# Shaping a nanobody around a TfoX/Sxy protein

A phenylalanine, with its large, water-avoiding ring, sits in a short loop of the target, a TfoX/Sxy family transcriptional regulator of competence genes from Terracoccus luteus. The binder was a nanobody. All structures and outcomes here were computed, so they are forecasts of binding rather than measurements.

Target sequence: MSTSDEAGVQAVDEARESFVDLLPMGPDIELRRMFGTLAALVDGHVFALVLGDQIGVKVGEAGRSELSRMPGSAPLLLGGRPMVSFPALPPGLDDDEVHAWLSRARDHVVAHPPQPRRRRR

Starting nanobody: QVQLVESGGRLVQTGGSLRLSCAASGDLSDIYVMGWFRQAPGKEREFVAAIALRGGKTYYADSVAGRFTISRDNAKNTVALQMNSLKPEDTAIYYCAALEEDEGEDLSEYWGQGTQVTVSS

The two are predicted to dock like this:
Amino acid sequence: MSTSDEAGVQAVDEARESFVDLLPMGPDIELRRMFGTLAALVDGHVFALVLGDQIGVKVGEAGRSELSRMPGSAPLLLGGRPMVSFPALPPGLDDDEVHAWLSRARDHVVAHPPQPRRRRR
Amino acid sequence: QVQLVESGGRLVQTGGSLRLSCAASGDLSDIYVMGWFRQAPGKEREFVAAIALRGGKTYYADSVAGRFTISRDNAKNTVALQMNSLKPEDTAIYYCAALEEDEGEDLSEYWGQGTQVTVSS
């Protein structure tokens, strides 16, 4: 392992630890590894994930618009393609702010479960 | 939906080479990335390599970087993993996987059944 990769690996590990520490609590919360991400699920639905040093949150259109207007906003990219449903939290948020966004994402997905509505069209 | 079928796993000697193949079928239009994970007995499944379906960017775990090469054959919807300089610690069941996101839907992952790779000393 090259020395140039050690700082990047440490930042990724710290982001994953912060993500886990700041998730909303509950017996219905599950963590799952997915393609180099760590994803948080509620009732089997992904509501947030960490990819590299970015945290993405599924907060609906209103939440996406709010995040897109914040300083430092950027899309969450996987394989160079934006994950439209999971806008990234901007840098500089404190722990309480990150926790609030994660909680909002959990609540959004519980209220608007993605798969059952698709199947009923 | 997406179906993934792995092939090519077998017994090889330390220092040897092996090529795994993953055939994908179904609707791949919303697939972000395809790749390989592996699971050794008694260990958690771990990421090995991935390739983005747009742009072709590749990603490798540190333990395989420089030894493994992931590639894609778009004409056959096949993703291959070329494994060189194999070591006993590469012994595992190798799984092909794909990650999908569609607007308004869950983040979904698809997995193959796995193919066994055994590297003898």
């Amino acid at each position: 392992m090259s020395t140039s990769d050690e700082a990047g690996v440490q930042a990724v590990d710290e982001a994953r630890e912060s993500f886990v520490d700041l998730l909303p609590m509950g017996p219905d919360i599950e963590l799952r590894r997915m393609f180099g991400t760590l994803a948080a699920l509620v009732d089997g639905h992904v509501f947030a994930l960490v990819l590299g040093d970015q945290i993405g949150v599924k907060v609906g259109e209103a939440g996406r618009s709010e995040l897109s207007r914040m300083p430092g906003s950027a899309p969450l990219l996987l394989g160079g393609r934006p994950m439209v449903s999971f806008p990234a939290l901007p840098p500089g948020l404190d722990d309480d702010e990150v926790h609030a966004w994660l909680s909002r994402a959990r609540d959004h997905v519980v209220a608007h479960p993605p798969q059952p509505r698709r199947r009923r069209r | 939906q997406v179906q993934l079928v792995e092939s090519g796993g077998r017994l090889v000697q330390t220092g040897g080479s092996l090529r795994l193949s993953c055939a994908a079928s179904g609707d791949l239009s919303d697939i972000y990335v395809m790749g390989w994970f592996r699971q050794a007995p008694g260990k958690e499944r771990e990421f090995v390599a991935a390739i983005a379906l747009r742009g072709g960017k590749t990603y490798y775990a540190d333990s395989v970087a420089g030894r493994f090469t992931i590639s894609r054959d778009n004409a056959k919807n096949t993703v291959a993993l070329q494994m060189n300089s194999l070591k006993p610690e590469d012994t595992a069941i190798y799984y092909c996987a794909a990650l999908e996101e569609d607007e308004g839907e869950d983040l979904s992952e698809y997995w193959g059944q796995g193919t066994q790779v055994t590297v003898s000393s």

Numbering runs sequentially along each chain, without an antibody scheme. Every swap was made in the binder, on the best design so far.

## The phenylalanine loop and its surroundings

The first design combined G55D in CDR2 with E109V in CDR3. Neither old residue had assignable contacts, because the starting nanobody lacked a reliable pose. The calculation strongly favored the pair, and it was carried forward. D55 lay against target G79 and hydrogen-bonded to the backbone of G80, while V109 met target F35. Valine plausibly suited that ring better than a charged glutamate, though either swap could have driven the gain.

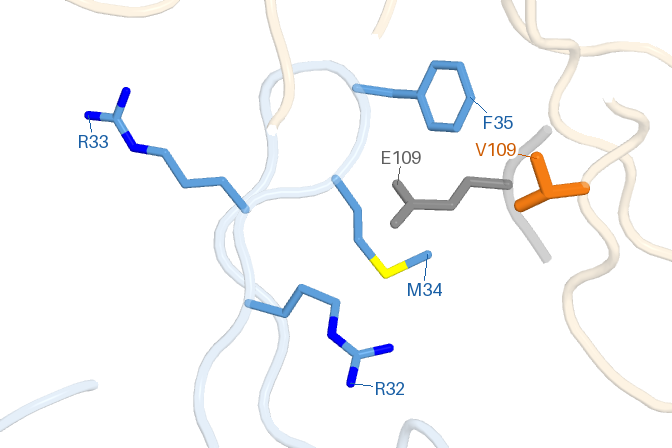
E109V near target R33, M34 and F35, with the old side chain gray, the new one orange and target residues blue. Dashes in these pictures mark polar contacts in a single prediction; a bond that most other predictions lack is treated as absent in the text.

D106K/L107W altered CDR3, where D106 rested on target P114 and L107 on target V46, M83 and F86. This design scored far below the best design so far and had no dependable pose. Tryptophan may have overfilled the leucine's hydrophobic niche, or the charge reversal may have hurt.

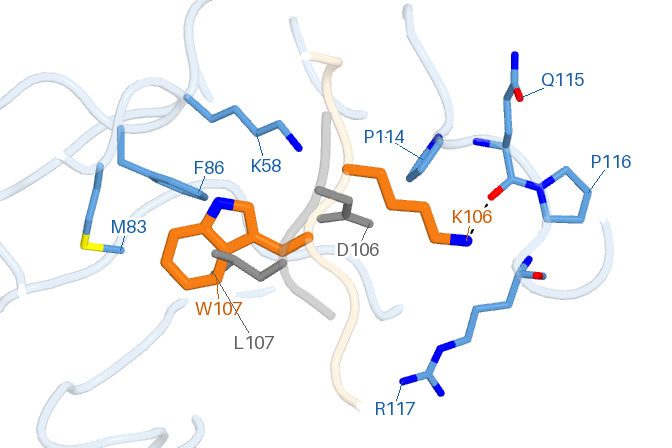
D106K/L107W near target K58, M83, F86 and P114.

In G35P/Y59M, the CDR1 glycine had only grazed target F35, and the CDR2 tyrosine had covered target F35, G36 and L78. The pair was predicted to be severely damaging, leaving the binding mode unresolved. Proline could have distorted the backbone, and methionine lacks tyrosine's flat face.

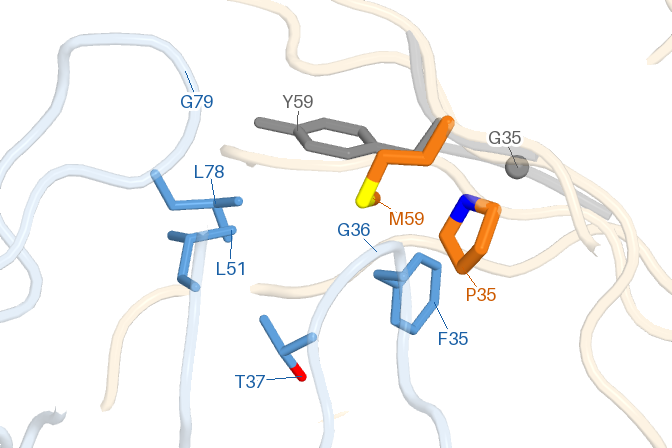
G35P/Y59M, overlaid on the earlier pose, near target F35, G36 and L78.

S29P/L99I replaced a CDR1 serine whose backbone hydrogen-bonded to target R81 and a CDR3 leucine touching target F35. It was heavily disfavored, and no convincing complex emerged. Proline restricts a loop's shape, while isoleucine branches closer to the backbone than leucine; either might have spoiled the fit.

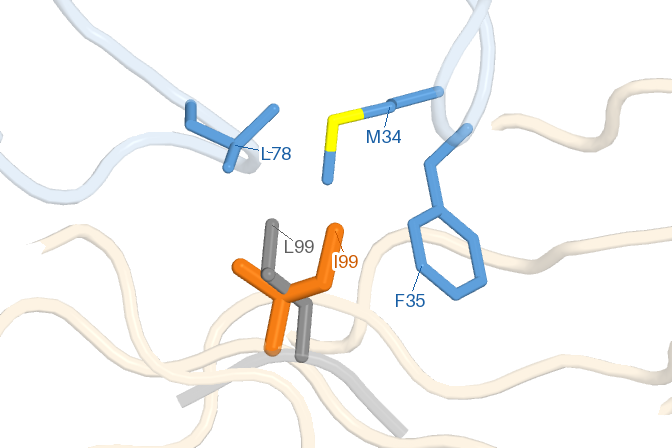
L99I near target M34, F35 and L78.

## The arginine-bearing loops

Next came Y32D/E100Q. In CDR1, Y32 spanned target L78, R81, P82 and M83 and hydrogen-bonded to the P82 backbone; in CDR3, E100 formed a salt bridge with target R117. The design scored far lower, without a settled pose. Losing the broad aromatic surface was a likely cause, although the salt bridge was given up too.

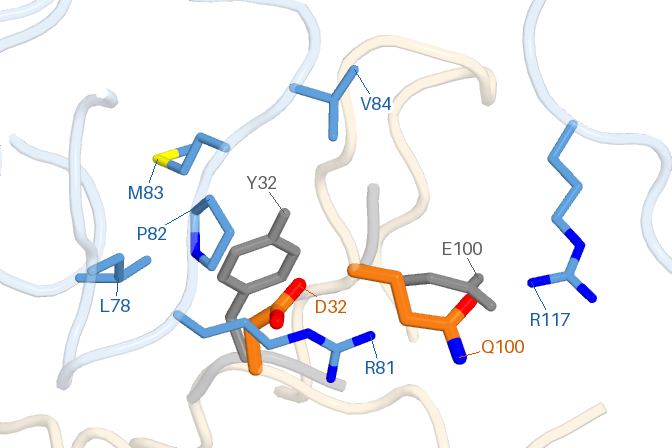
Y32D/E100Q, overlaid on the earlier pose, near target L78, R81, M83 and R117.

D30N/L99A changed a CDR1 aspartate salt-bridged to target R81, along with the leucine against target F35. The calculation sharply disfavored it and could not place the binder reliably. Asparagine lacks the charge, and alanine probably left a gap beside the ring.

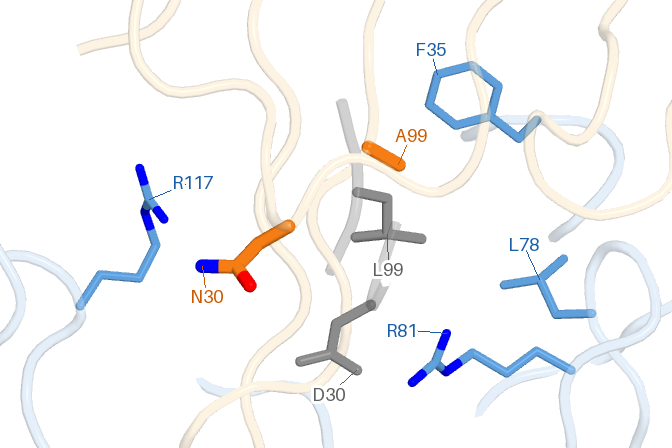
D30N/L99A near target F35, L78, R81 and R117.

G35N/Y110R involved residues that merely brushed target F35 and R117, respectively. It was predicted to be very damaging, with no trustworthy pose. Such light contacts explained little, but asparagine may have crowded the ring, or the arginines may have repelled each other.

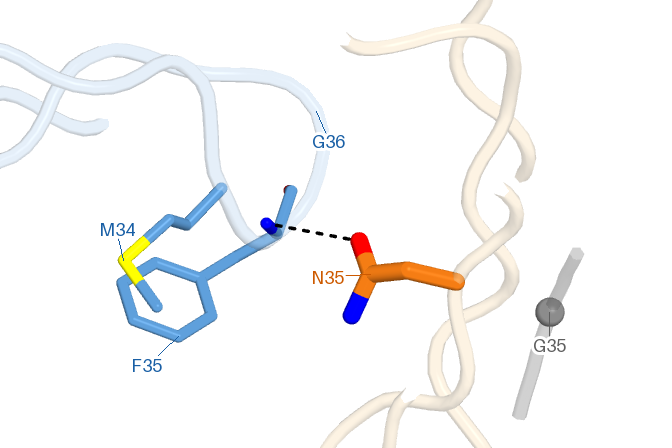
G35N near target M34, F35 and G36.

## CDR2 and the glycine pair

A52G/G104S changed a CDR2 alanine that skimmed target G79 and a CDR3 glycine whose backbone hydrogen-bonded to target S85. The pair was predicted to be advantageous and became the best design so far. G52 still skimmed G79, and S104 lightly touched target K58.

Elsewhere, binder R54 gained a backbone hydrogen bond with target G79 and contact with G80, and binder D30 settled against target R81. The binder lost Y32's bond to target P82, F47's contact with G36 and Y59's with L78. Removing the methyl group perhaps let CDR2 sit closer, but neither swap was tested alone.

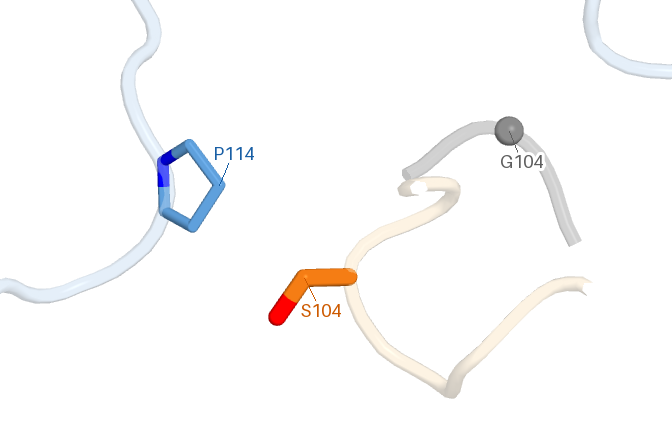
G104S near target P114, with the old binder overlaid on the new pose.

Y32I/D55S replaced the tyrosine on target L78, R81 and M83 and the aspartate hydrogen-bonded to the backbones of target G79 and G80. The result scored far below the best design so far, and its pose was uncertain. Isoleucine may have lacked the ring's breadth, and serine the aspartate's reach.

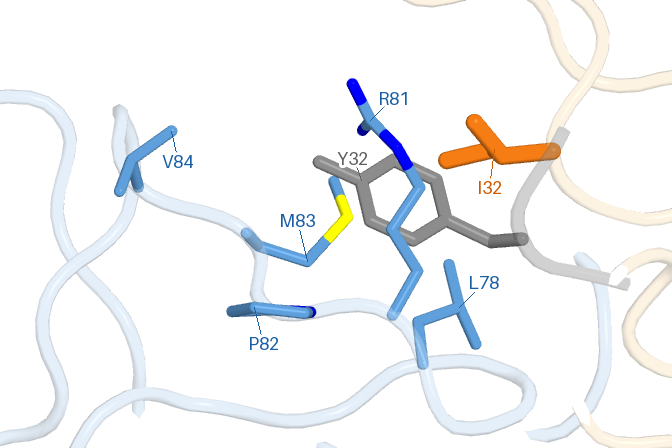
Y32I near target L78, R81, P82 and M83.

A50N/A97T enlarged alanines in CDR2 and CDR3 that both touched target F35. The calculation disfavored it. Both new residues kept that contact, N50 added a hydrogen bond to the F35 backbone, and binder S104 reached target P114. Crowding or burying polar groups probably cost more than the new bond returned.

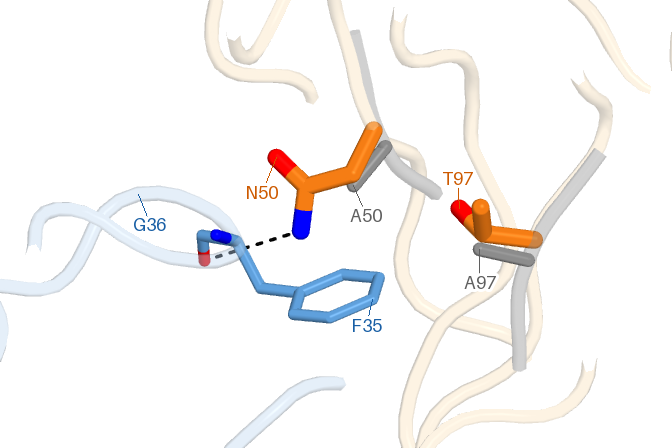
A50N/A97T near target F35 and G36.

G52Q/R54T changed the glycine beside target G79 and the arginine that bonded to G79 through its backbone and lay along G80 and R81. It was predicted to be highly damaging, and no clear pose remained. Although threonine removed a positive charge near target R81, lost packing or glutamine's bulk may have mattered more.

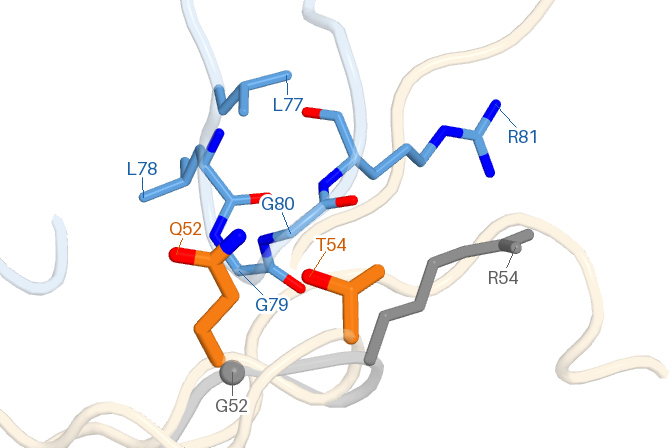
G52Q/R54T, overlaid on the earlier pose, near target G79, G80 and R81.

G52S/L99R revisited that glycine and the leucine on target F35. It scored far lower and yielded no credible complex. Burying arginine by the ring was probably costly, and even serine may have hindered CDR2.

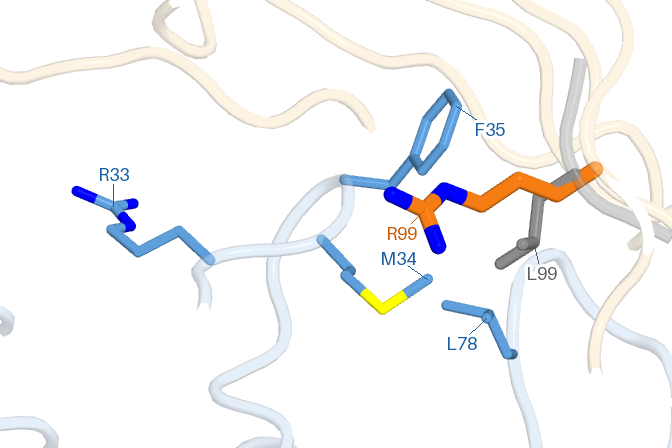
L99R, overlaid on the earlier pose, near target M34, F35 and L78.

## CDR3 along the strands

In S29D/D106W, the serine's backbone had bonded to target R81 and the aspartate had hydrogen-bonded to target H45. The pair was predicted to be tolerated, scoring about level, and was not kept. D29 preserved the bond, as a backbone interaction allows, while W106 lay on the target's K58, V109 and P114. Binder E100 regained its salt bridge with target R117, and binder D30 stopped packing on R81. Gains and losses apparently balanced.

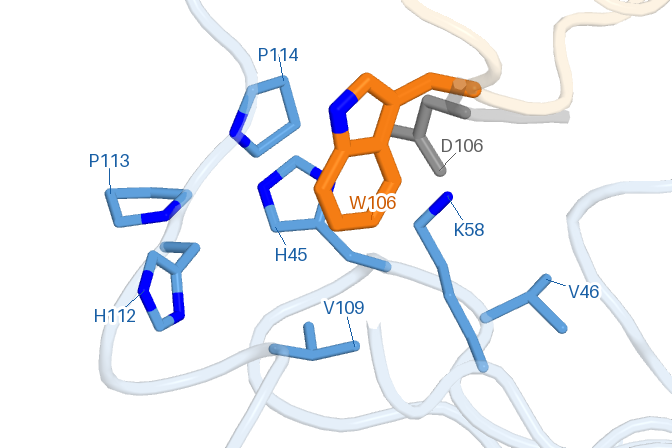
D106W near target H45, K58, V109 and P114.

E100H/E105G replaced two CDR3 glutamates. E100 had no persistent partner in the best design so far; E105 had a backbone hydrogen bond to target K58 and a salt bridge with target R64. The calculation favored this design, and it was kept. H100 found no steady partner, G105 retained only the backbone bond, and binder D30 lost its packing on target R81. These contacts did not explain the gain.

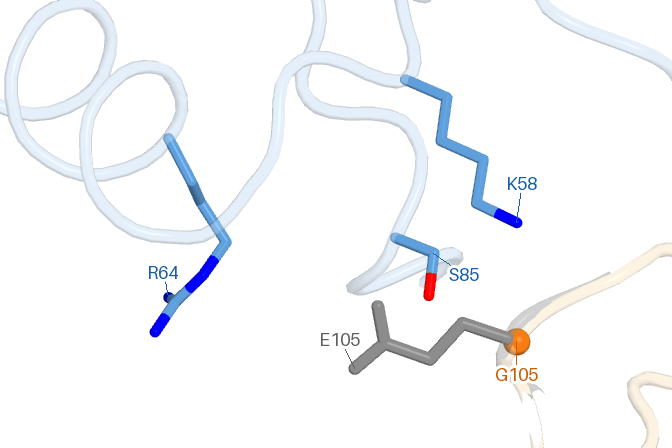
E105G near target K58, R64 and S85.

G35A/L107V altered the glycine grazing target F35 and the leucine on target V46, M83 and F86. It scored far below the best design so far. A35 pressed on F35, V107 reached only F86, and binder D106 lost its bond to target H45. Valine was probably too short, though alanine may also have crowded the ring.

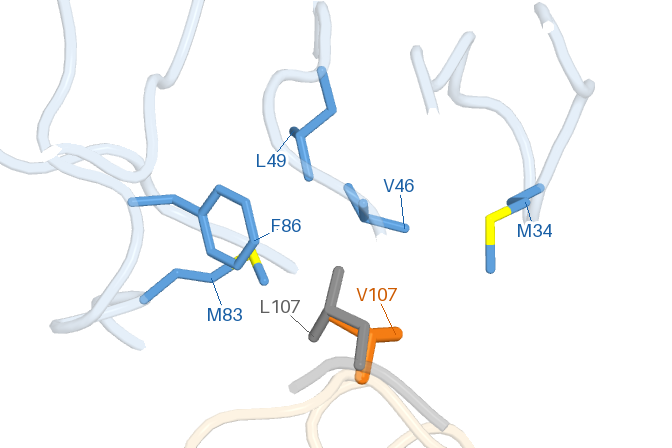
L107V near target V46, M83 and F86.

## The whole interface

The best design overall carried A52G/G55D/E100H/G104S/E105G/E109V. It scored far above the start and had a confidently modelled interface.

Final nanobody: QVQLVESGGRLVQTGGSLRLSCAASGDLSDIYVMGWFRQAPGKEREFVAAIGLRDGKTYYADSVAGRFTISRDNAKNTVALQMNSLKPEDTAIYYCAALHEDESGDLSVYWGQGTQVTVSS

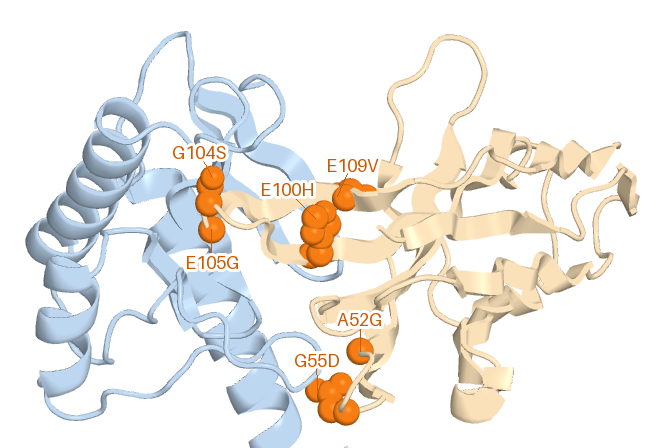
The final complex, with the target pale blue, the binder pale orange and side chains that differ from the start as orange spheres.

The predictions favored enclosing target F35 with nonpolar and aromatic binder residues: V33, F37, F47, A50, Y59, A97, L99 and V109. Along target L78 to M83, they favored the binder's Y32 ring, a glycine at 52, and backbone-directed hydrogen bonds from R54 and D55. Binder L107 suited the patch formed by target V46, M83 and F86. Around it, binder E101, S104, G105 and D106 hydrogen-bonded to target S85, Q115, K58 and H45, respectively.

The calculation disfavored every design that enlarged binder G35 or G52, replaced Y32, L99 or L107, or put polar groups at 50 and 97. Because swaps came in pairs, these cautions remain inferences. Overall, the predictions favored close shape matching and backbone hydrogen bonds, while individual salt bridges appeared dispensable in some settings.